Shaping a nanobody around a tryptophan-rich site

A tryptophan, the first of three consecutive aromatic residues, marks a loop in a nucleotidyltransferase domain-containing protein from Thermofilum sp. That loop, a neighboring helix and a strand formed the target site for a nanobody. All structures here were generated by a model, and the effects on binding were computed from them rather than measured.

The target sequence: MEILVEAVKTVFGEGAEVYVFGSAVEGKLTVDSDVDIAIILEEPPRASREKSRLLSRLWKVMEEKGVPWWYPFEIHLLTKEELSLLEGAKLVRVL

The starting nanobody: QVQLQESGGGLVQAGGSLRLSCAASGRGFTIHGMGWFRQAPGKEREFVAAVSFDGGRIYNADSVKGRFTISRDNAKNTVSLQMNSLKPEDTAVYYCAARAFDYDTPDSKLYWGQGTQVTVSS

Modelled complex:
Amino acid sequence: MEILVEAVKTVFGEGAEVYVFGSAVEGKLTVDSDVDIAIILEEPPRASREKSRLLSRLWKVMEEKGVPWWYPFEIHLLTKEELSLLEGAKLVRVL
Amino acid sequence: QVQLQESGGGLVQAGGSLRLSCAASGRGFTIHGMGWFRQAPGKEREFVAAVSFDGGRIYNADSVKGRFTISRDNAKNTVSLQMNSLKPEDTAVYYCAARAFDYDTPDSKLYWGQGTQVTVSS
């Protein structure tokens, strides 16, 4: 988690917020479960290709810092409004 | 969505060799890396080998170093695993995995194949 937070700061700057949600925080994690990560940006790119490019850069930075690219993070770029659409989900803030 | 298809599994005697292949397909995506995991009955899935597409960095589990070689087909979204000097302990279902960025659903997701059986007899 520490490396993920530092990589987010490197790619998205100090203003980004990071949350964990899904089975990892609801006590439903299995060996096959991903860890769901929300990165909250005030003005994320609208274009899907630009979002994918930023996620690609994030994984390059994480791998350079020693996180295996097969680590089971599933990472989403969201606005605060989009985060609120996860109604009923437990969220744990980590940045 | 990205789909992964393994091939090349089968039955082989100890000391023999097999070559696994995995091909990625989909409408629009890029791949950060591809690799292989395996799961024997009653055991947890374990890492075997991986390659990063940018820079070509290769990873191997200690249990397979010197015996297994992962390689990338530069012209295709395909990786292969050359498995030499096979042991009964290598018996498992082998799964392909990829870190990919799908343009239709822009998240960072780890994709998995359906698996191919490798059986090494004594």

Numbering runs sequentially along each chain, without an antibody scheme. The target's loop held Trp69, Trp70 and Tyr71, its helix ran through Ser48 to Glu64, and its strand spanned Phe73 to Leu77. The nanobody met them with framework residues and its three binding loops, CDR1 to CDR3. Every substitution was in the nanobody, and each mutant was compared with the template, the best design up to that point.

The first mutant combined Arg99Trp and Ser108Ile in CDR3. Arg99 had lain against target Trp59 and Trp69 and hydrogen-bonded to the backbone of Trp69, Tyr71 and Phe73, while Ser108 bonded to target Trp59. Predicted binding was reduced. The tryptophan added packing but missed target Tyr71, and isoleucine could not bond to Trp59, suggesting that extra bulk did not repay the lost polar contacts.

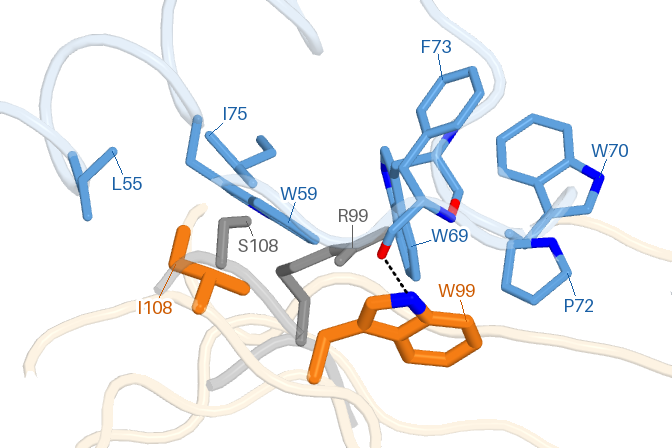
Arg99Trp and Ser108Ile near target Trp59, Trp69 and Phe73, with old side chains gray, new ones orange and target residues blue. These views use one predicted model apiece and draw its polar contacts as dashes; some don't hold up in repeat predictions, and the text doesn't count them.

Tyr59Glu in CDR2 came with Asp102Phe and Asp107Glu in CDR3. Tyr59 had hydrogen-bonded to target Glu63 and touched Trp70, Asp102 grazed target Ser52, and Asp107 sat near target Glu74. The result was a predicted loss. Glu107 reached target His76, but Glu59 dropped the bond to Glu63. Placing acids near both target glutamates was probably unfavorable.

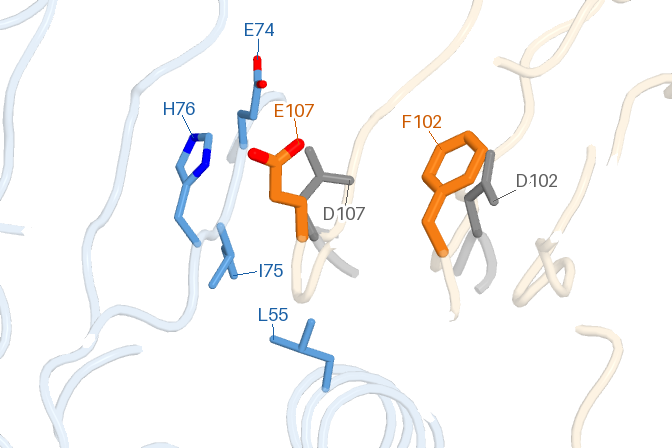
Asp107Glu and Asp102Phe, with target Glu74, Ile75 and His76.

Ser52Phe in CDR2 was paired with Leu110Tyr in CDR3. The serine had hydrogen-bonded to target Glu63, and the leucine rested on target Trp69 and Trp70. Predicted binding fell sharply. Tyr110 kept the same partners, whereas Phe52 traded its bond for packing on target Trp59, Lys60, Glu63 and Trp69. Nanobody His32 lost its hold on most of that patch, so the new ring may have crowded it out.

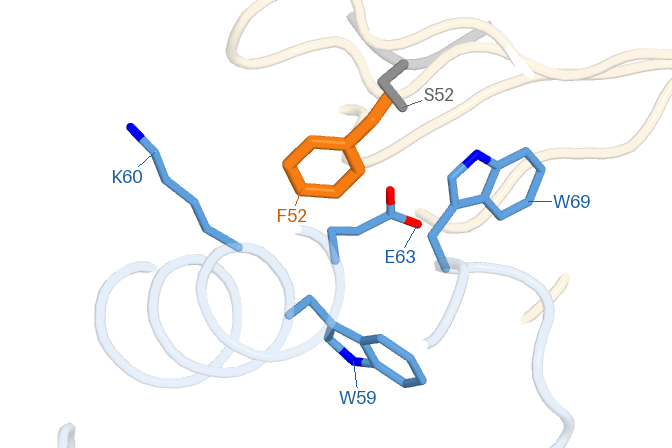
Ser52Phe beside target Trp59, Lys60, Glu63 and Trp69.

Phe101Ser and Ser108Ala both shrank CDR3 side chains. Phe101 had covered target Leu55, Ser56 and Trp59, and Ser108 had bonded to target Trp59 and paired with the backbone of Ile75. Predicted binding was reduced. Ser101 found a hydrogen bond to target Ser52, but Ala108 hardly reached the target. Uncovering the helix and releasing the strand could both have contributed.

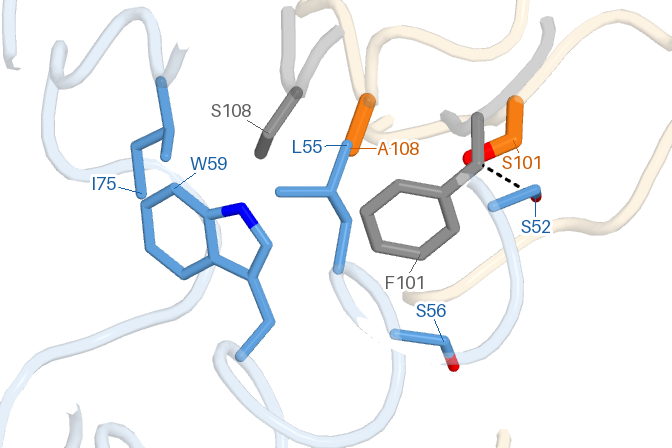
Ser108Ala and Phe101Ser, with target Ser52, Leu55, Trp59 and Ile75.

Another mutant joined Tyr59Met to Arg99Trp, replacing the partners of target Glu63 and the target loop's backbone, respectively. It gave a predicted loss. Met59 still touched target Trp70 but made no bond to Glu63, and Trp99 bonded only to the backbone of target Tyr71. Arginine offers several hydrogen-bond donors, which tryptophan seemed unable to match.

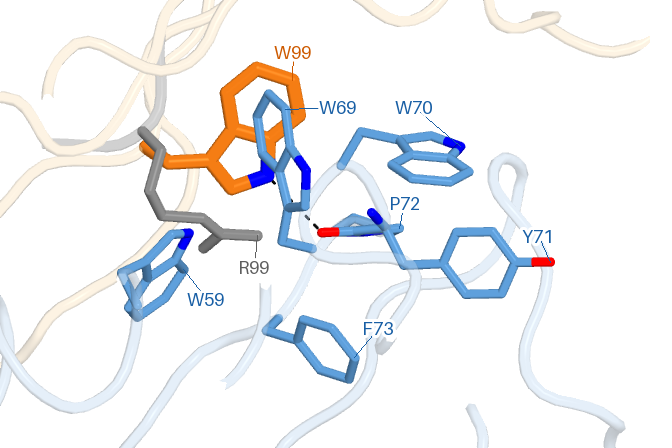
Arg99Trp among target Trp59, Trp70, Tyr71 and Phe73.

Ser108Asn altered just the CDR3 residue touching target Leu55, Trp59 and Ile75. Predicted binding was unchanged. Asparagine preserved the hydrogen bond to Trp59 and the backbone pairing with Ile75, so another small polar residue could apparently do the job.

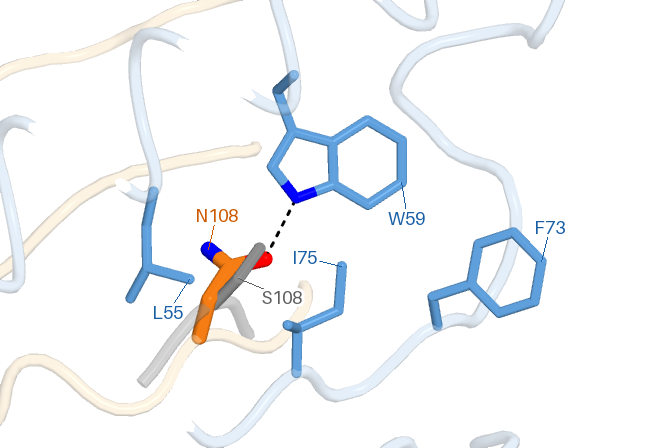
Ser108Asn next to target Leu55, Trp59 and Ile75.

Gly35Asn, Val51Trp and Pro106Val changed one residue in each CDR. The glycine and valine had only brushed target Trp69, while the proline lay on target Ser48 and Lys51. Predicted binding stayed about level. Asn35 met target Trp69, Trp51 remained marginal, and Val106 kept only Lys51. Small gains and losses may have canceled.

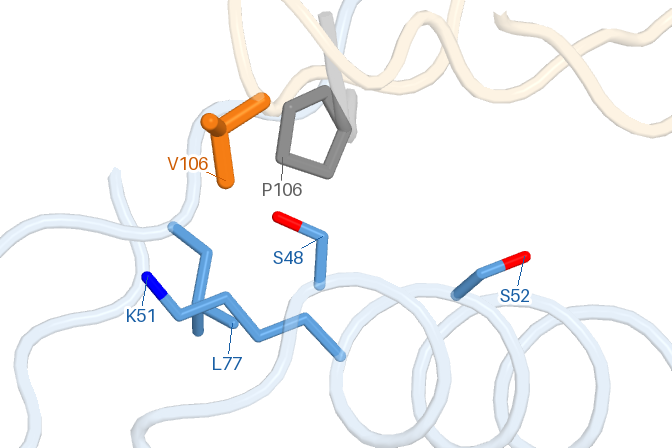
Pro106Val near target Ser48, Lys51 and Leu77.

Lys109Tyr replaced a CDR3 residue that scarcely reached target Glu74. There was no clear predicted change. The ring settled against Glu74, but packing on a charged side chain probably offered little.

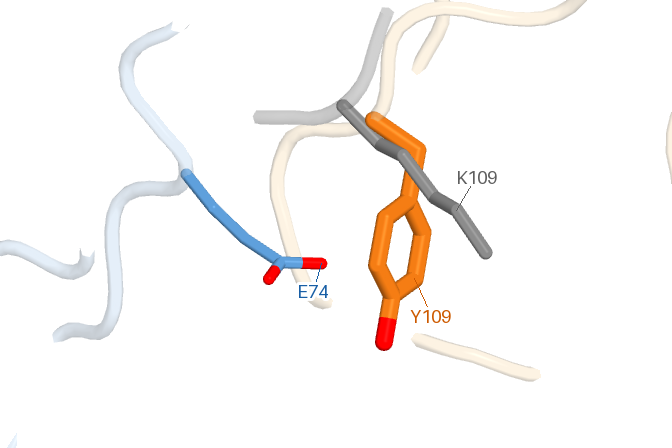
Lys109Tyr beside target Glu74.

Gly33Trp in CDR1 accompanied Ala50Met in CDR2. Gly33 had skimmed target Trp69, and Ala50 fitted against both Trp69 and Trp70. The predicted loss was large. No reliable binding arrangement emerged, so there were no new contacts to interpret. One or both larger side chains may have filled space that the target's tryptophans needed.

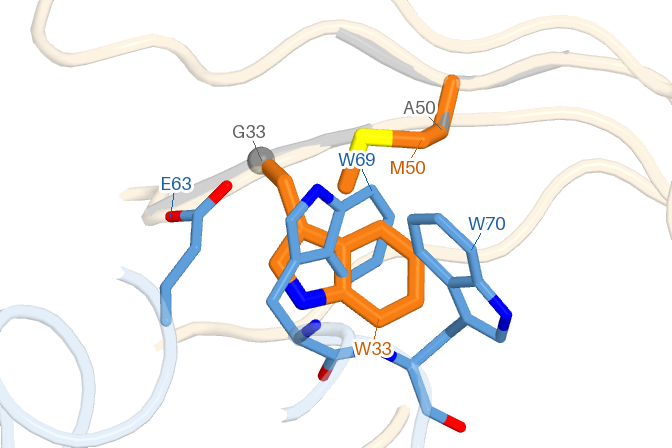
Ala50Met and Gly33Trp laid onto the template's pose, with target Glu63, Trp69 and Trp70.

Asp104Ser removed a charge from a CDR3 position with no consistent target contact. Predicted binding held steady. The serine also found no partner, as expected for a position outside the interface.

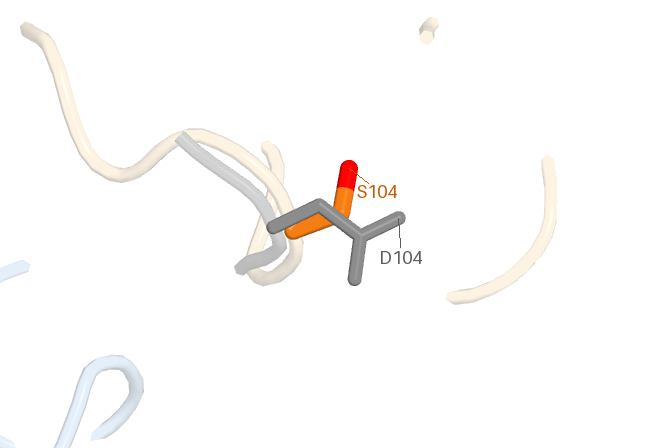
Asp104Ser, with no target residue close enough to be drawn.

Phe101Tyr added a hydroxyl to the CDR3 ring lying on target Leu55, Ser56 and Trp59. Predicted binding was essentially unchanged. Tyrosine kept that packing and bonded to the helix backbone, but nanobody Asp54 and Tyr103 each lost some packing, perhaps offsetting the benefit.

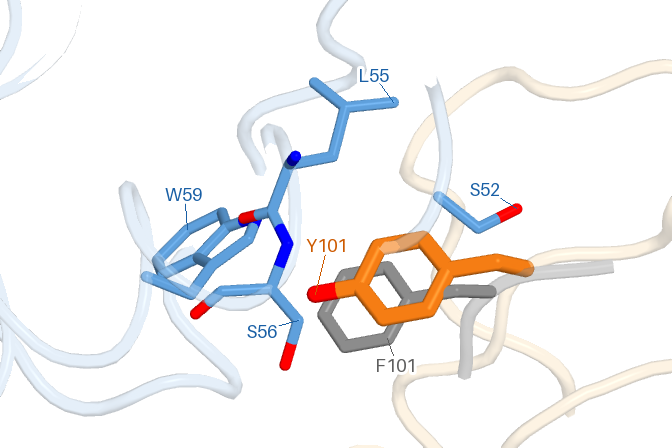
Phe101Tyr against target Ser52, Leu55, Ser56 and Trp59.

Gly55Leu added a side chain in CDR2, where glycine had made no lasting contact. Predicted binding improved, and this mutant became the template. The leucine lay across target Lys60, Glu63 and Glu64, and nanobody Arg57 bonded to the backbone of Glu63. Lysine and glutamate have hydrocarbon stems beneath their charges, and covering these likely outweighed the loss of nanobody Asp54's salt bridge to Lys60.

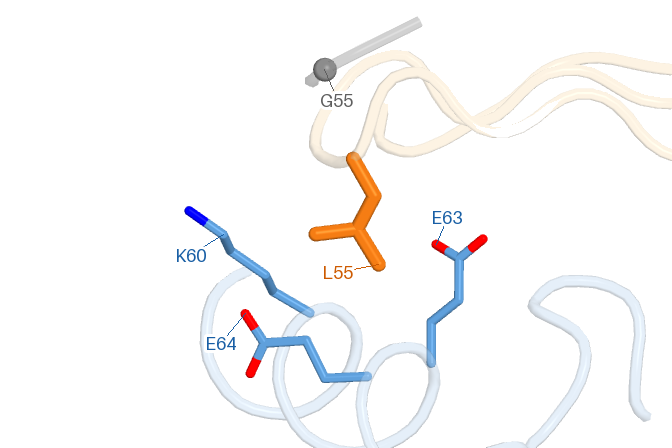
Gly55Leu with target Lys60, Glu63 and Glu64.

His32Phe in CDR1 was tried with Leu110Tyr. His32 had touched target Trp59, Lys60 and Trp69 and hydrogen-bonded to Glu63, while Leu110 met target Trp69 and Trp70. Predicted binding was reduced. Tyr110 again kept its partners, and Phe32 lost Glu63. The missing hydrogen bond was a plausible cause, though Leu110Tyr, present in both of its losing pairs, could also have been responsible.

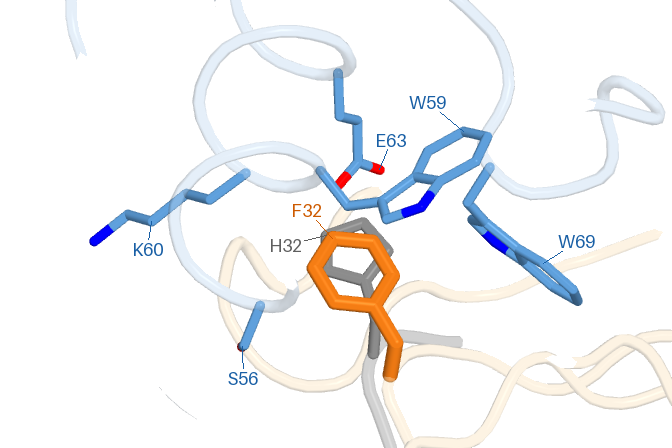
His32Phe near target Trp59, Lys60, Glu63 and Trp69.

Phe101Met and Pro106Ser changed CDR3 along the target helix, where Phe101 had covered Leu55, Ser56 and Trp59, and Pro106 had touched Ser48, Lys51 and Ser52. The pair brought a predicted gain and joined the template. Met101 shifted from target Trp59 toward Ser52, Ser106 paired with the backbone of target Leu77, and nanobody Lys109 formed a salt bridge with target Glu74. Unlike proline, serine has a backbone NH to donate, which may have helped, but neither substitution was tested alone.

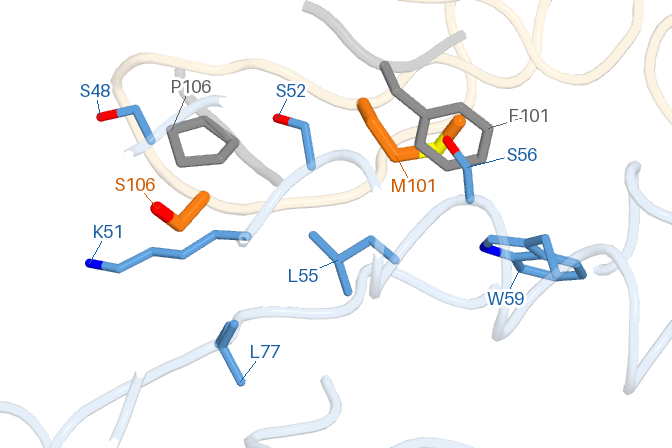
Pro106Ser and Phe101Met, with target Lys51, Ser52, Leu55 and Leu77.

Gly35Thr in CDR1 was combined with Tyr59Val in CDR2. Gly35 had been at the fringe of target Trp69, and Tyr59 had bridged target Glu63 and Trp70. Predicted binding dropped steeply. Both new residues touched Trp70, but valine could not reach Glu63. Every replacement of Tyr59 had lost that bond, pointing to a role for its hydroxyl, although Thr35 may have added crowding.

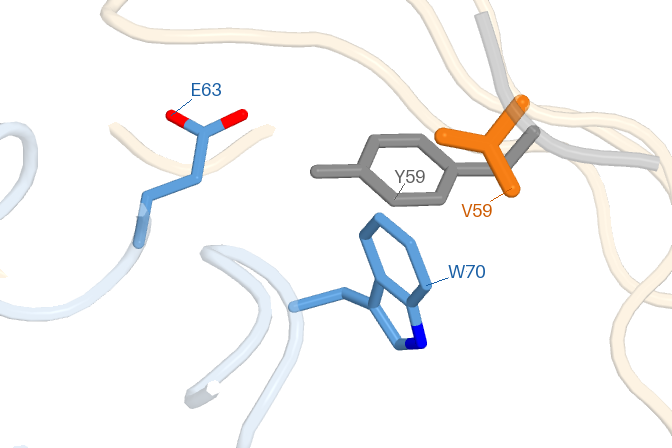
Tyr59Val beside target Glu63 and Trp70.

Asp102Tyr replaced a CDR3 residue in only glancing contact with target Ser52. A predicted loss followed. The new residue's backbone bonded to Ser52 and nothing else shifted appreciably, so the contacts did not explain the result.

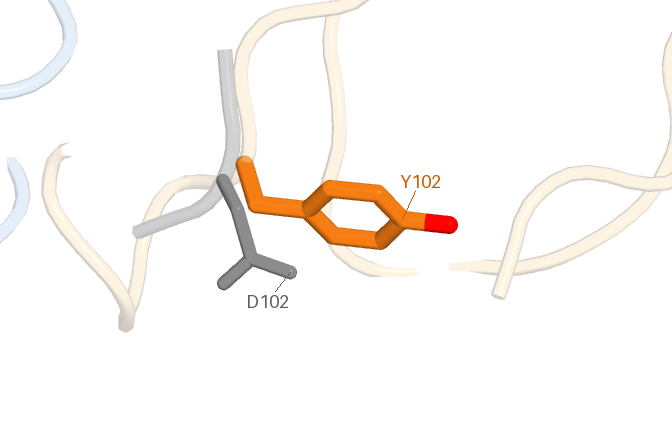
Asp102Tyr, with no target residue near enough to be shown.

Gly33Asn in CDR1 came with Arg99Ser in CDR3. The glycine had lightly touched target Trp69, while the arginine had gripped the target loop's backbone and lain on Trp59. Predicted binding was greatly reduced. Both new residues touched Trp69, but all of the arginine's hydrogen bonds disappeared. That was the likely cost, perhaps compounded by filling the space at nanobody position 33.

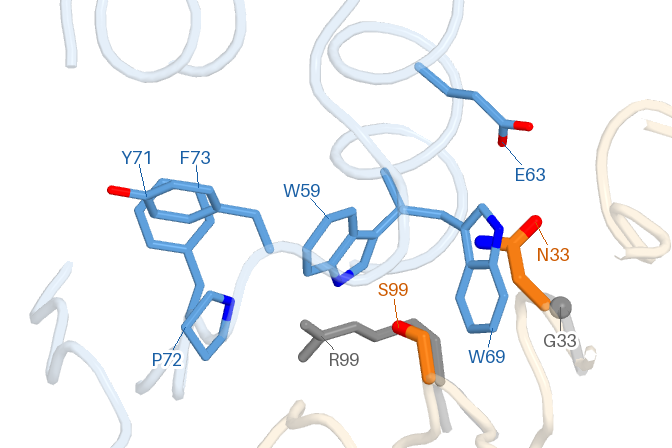
Arg99Ser and Gly33Asn among target Trp59, Trp69, Tyr71 and Phe73.

His32Tyr in CDR1 was made alongside Met101Phe and Asp107Thr in CDR3. His32 had bonded to target Glu63, Met101 had covered target Ser52, Leu55 and Ser56, and Asp107 had leaned on target His76. Predicted binding improved, and all three were carried forward. Tyr32 kept the Glu63 bond, added one to the backbone of target Lys60 and packed more widely. Phe101 met target Lys51, Ser52 and Leu55, while Thr107 bonded to target His76 and removed an acid from beside Glu74. Any of these could have contributed.

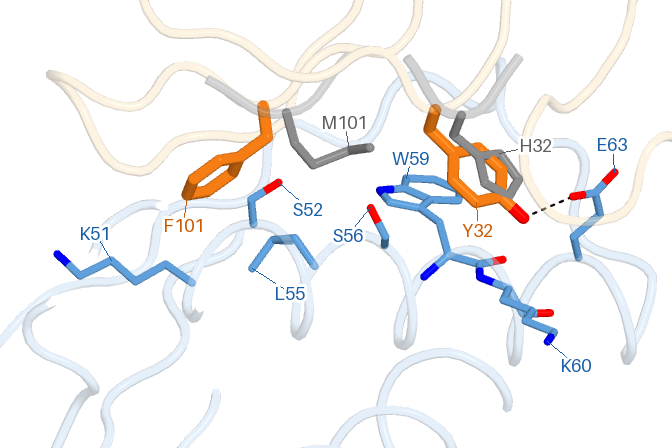
His32Tyr and Met101Phe along target Lys51, Leu55, Trp59, Lys60 and Glu63.

Ser106Tyr enlarged the CDR3 residue that now hydrogen-bonded to target Lys51 and paired with Leu77. Predicted binding was reduced. Tyrosine kept the pairing and lay on target Ser48 and Lys51, but the Lys51 bond vanished and nanobody Ser108 left target Leu55. The ring may have been too bulky for this spot.

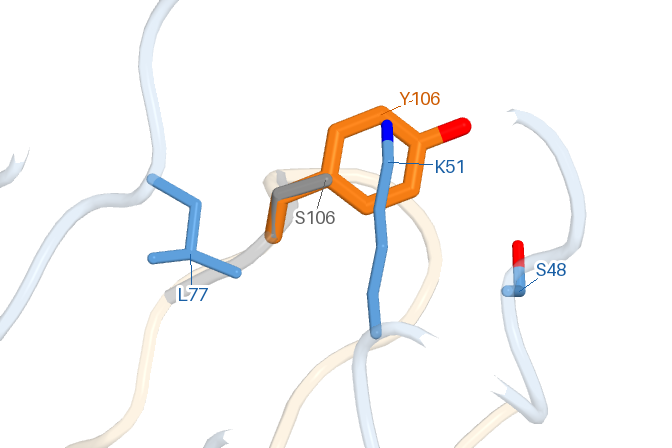
Ser106Tyr near target Ser48, Lys51 and Leu77.

The best design carried His32Tyr, Gly55Leu, Pro106Ser and Asp107Thr, with Phe101 restored. Its interface was modelled with confidence, and its predicted binding was much improved over the start.

Its sequence: QVQLQESGGGLVQAGGSLRLSCAASGRGFTIYGMGWFRQAPGKEREFVAAVSFDLGRIYNADSVKGRFTISRDNAKNTVSLQMNSLKPEDTAVYYCAARAFDYDTSTSKLYWGQGTQVTVSS

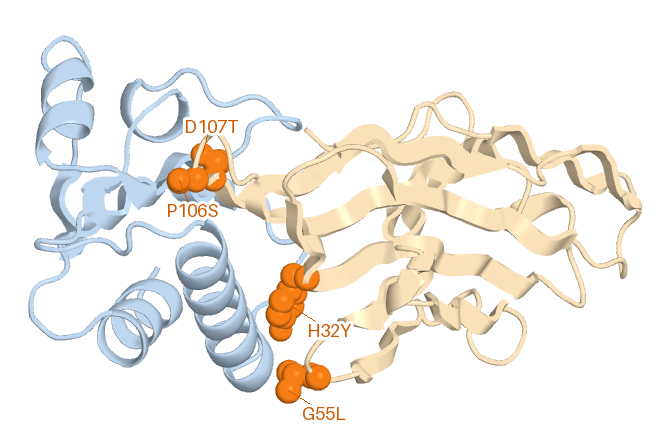
The whole final complex, with the target pale blue, the nanobody pale orange and side chains differing from the start as orange spheres.

At the target's aromatic loop, the predictions favored nanobody Arg99 bonding to the backbone, with Phe37, Phe47, Ala50 and Leu110 surrounding the tryptophans. Along the target helix, they favored hydrogen-bond donors for Glu63, supplied by nanobody Tyr32, Ser52 and Tyr59. They also favored a leucine at nanobody position 55 and a sizable, mostly nonpolar side chain at 101. Against the target strand, small polar residues suited nanobody positions 106 to 108, with backbone pairing to target Ile75 and Leu77.

The predictions argued against enlarging nanobody Gly33 or Ala50, placing rings at 102 or 106, and putting acids near the target's glutamates, though much of this evidence came from combined substitutions. Added bulk was favored where it covered an unused surface or kept the existing hydrogen bonds, and disfavored where it replaced those to target Glu63 or the loop's backbone.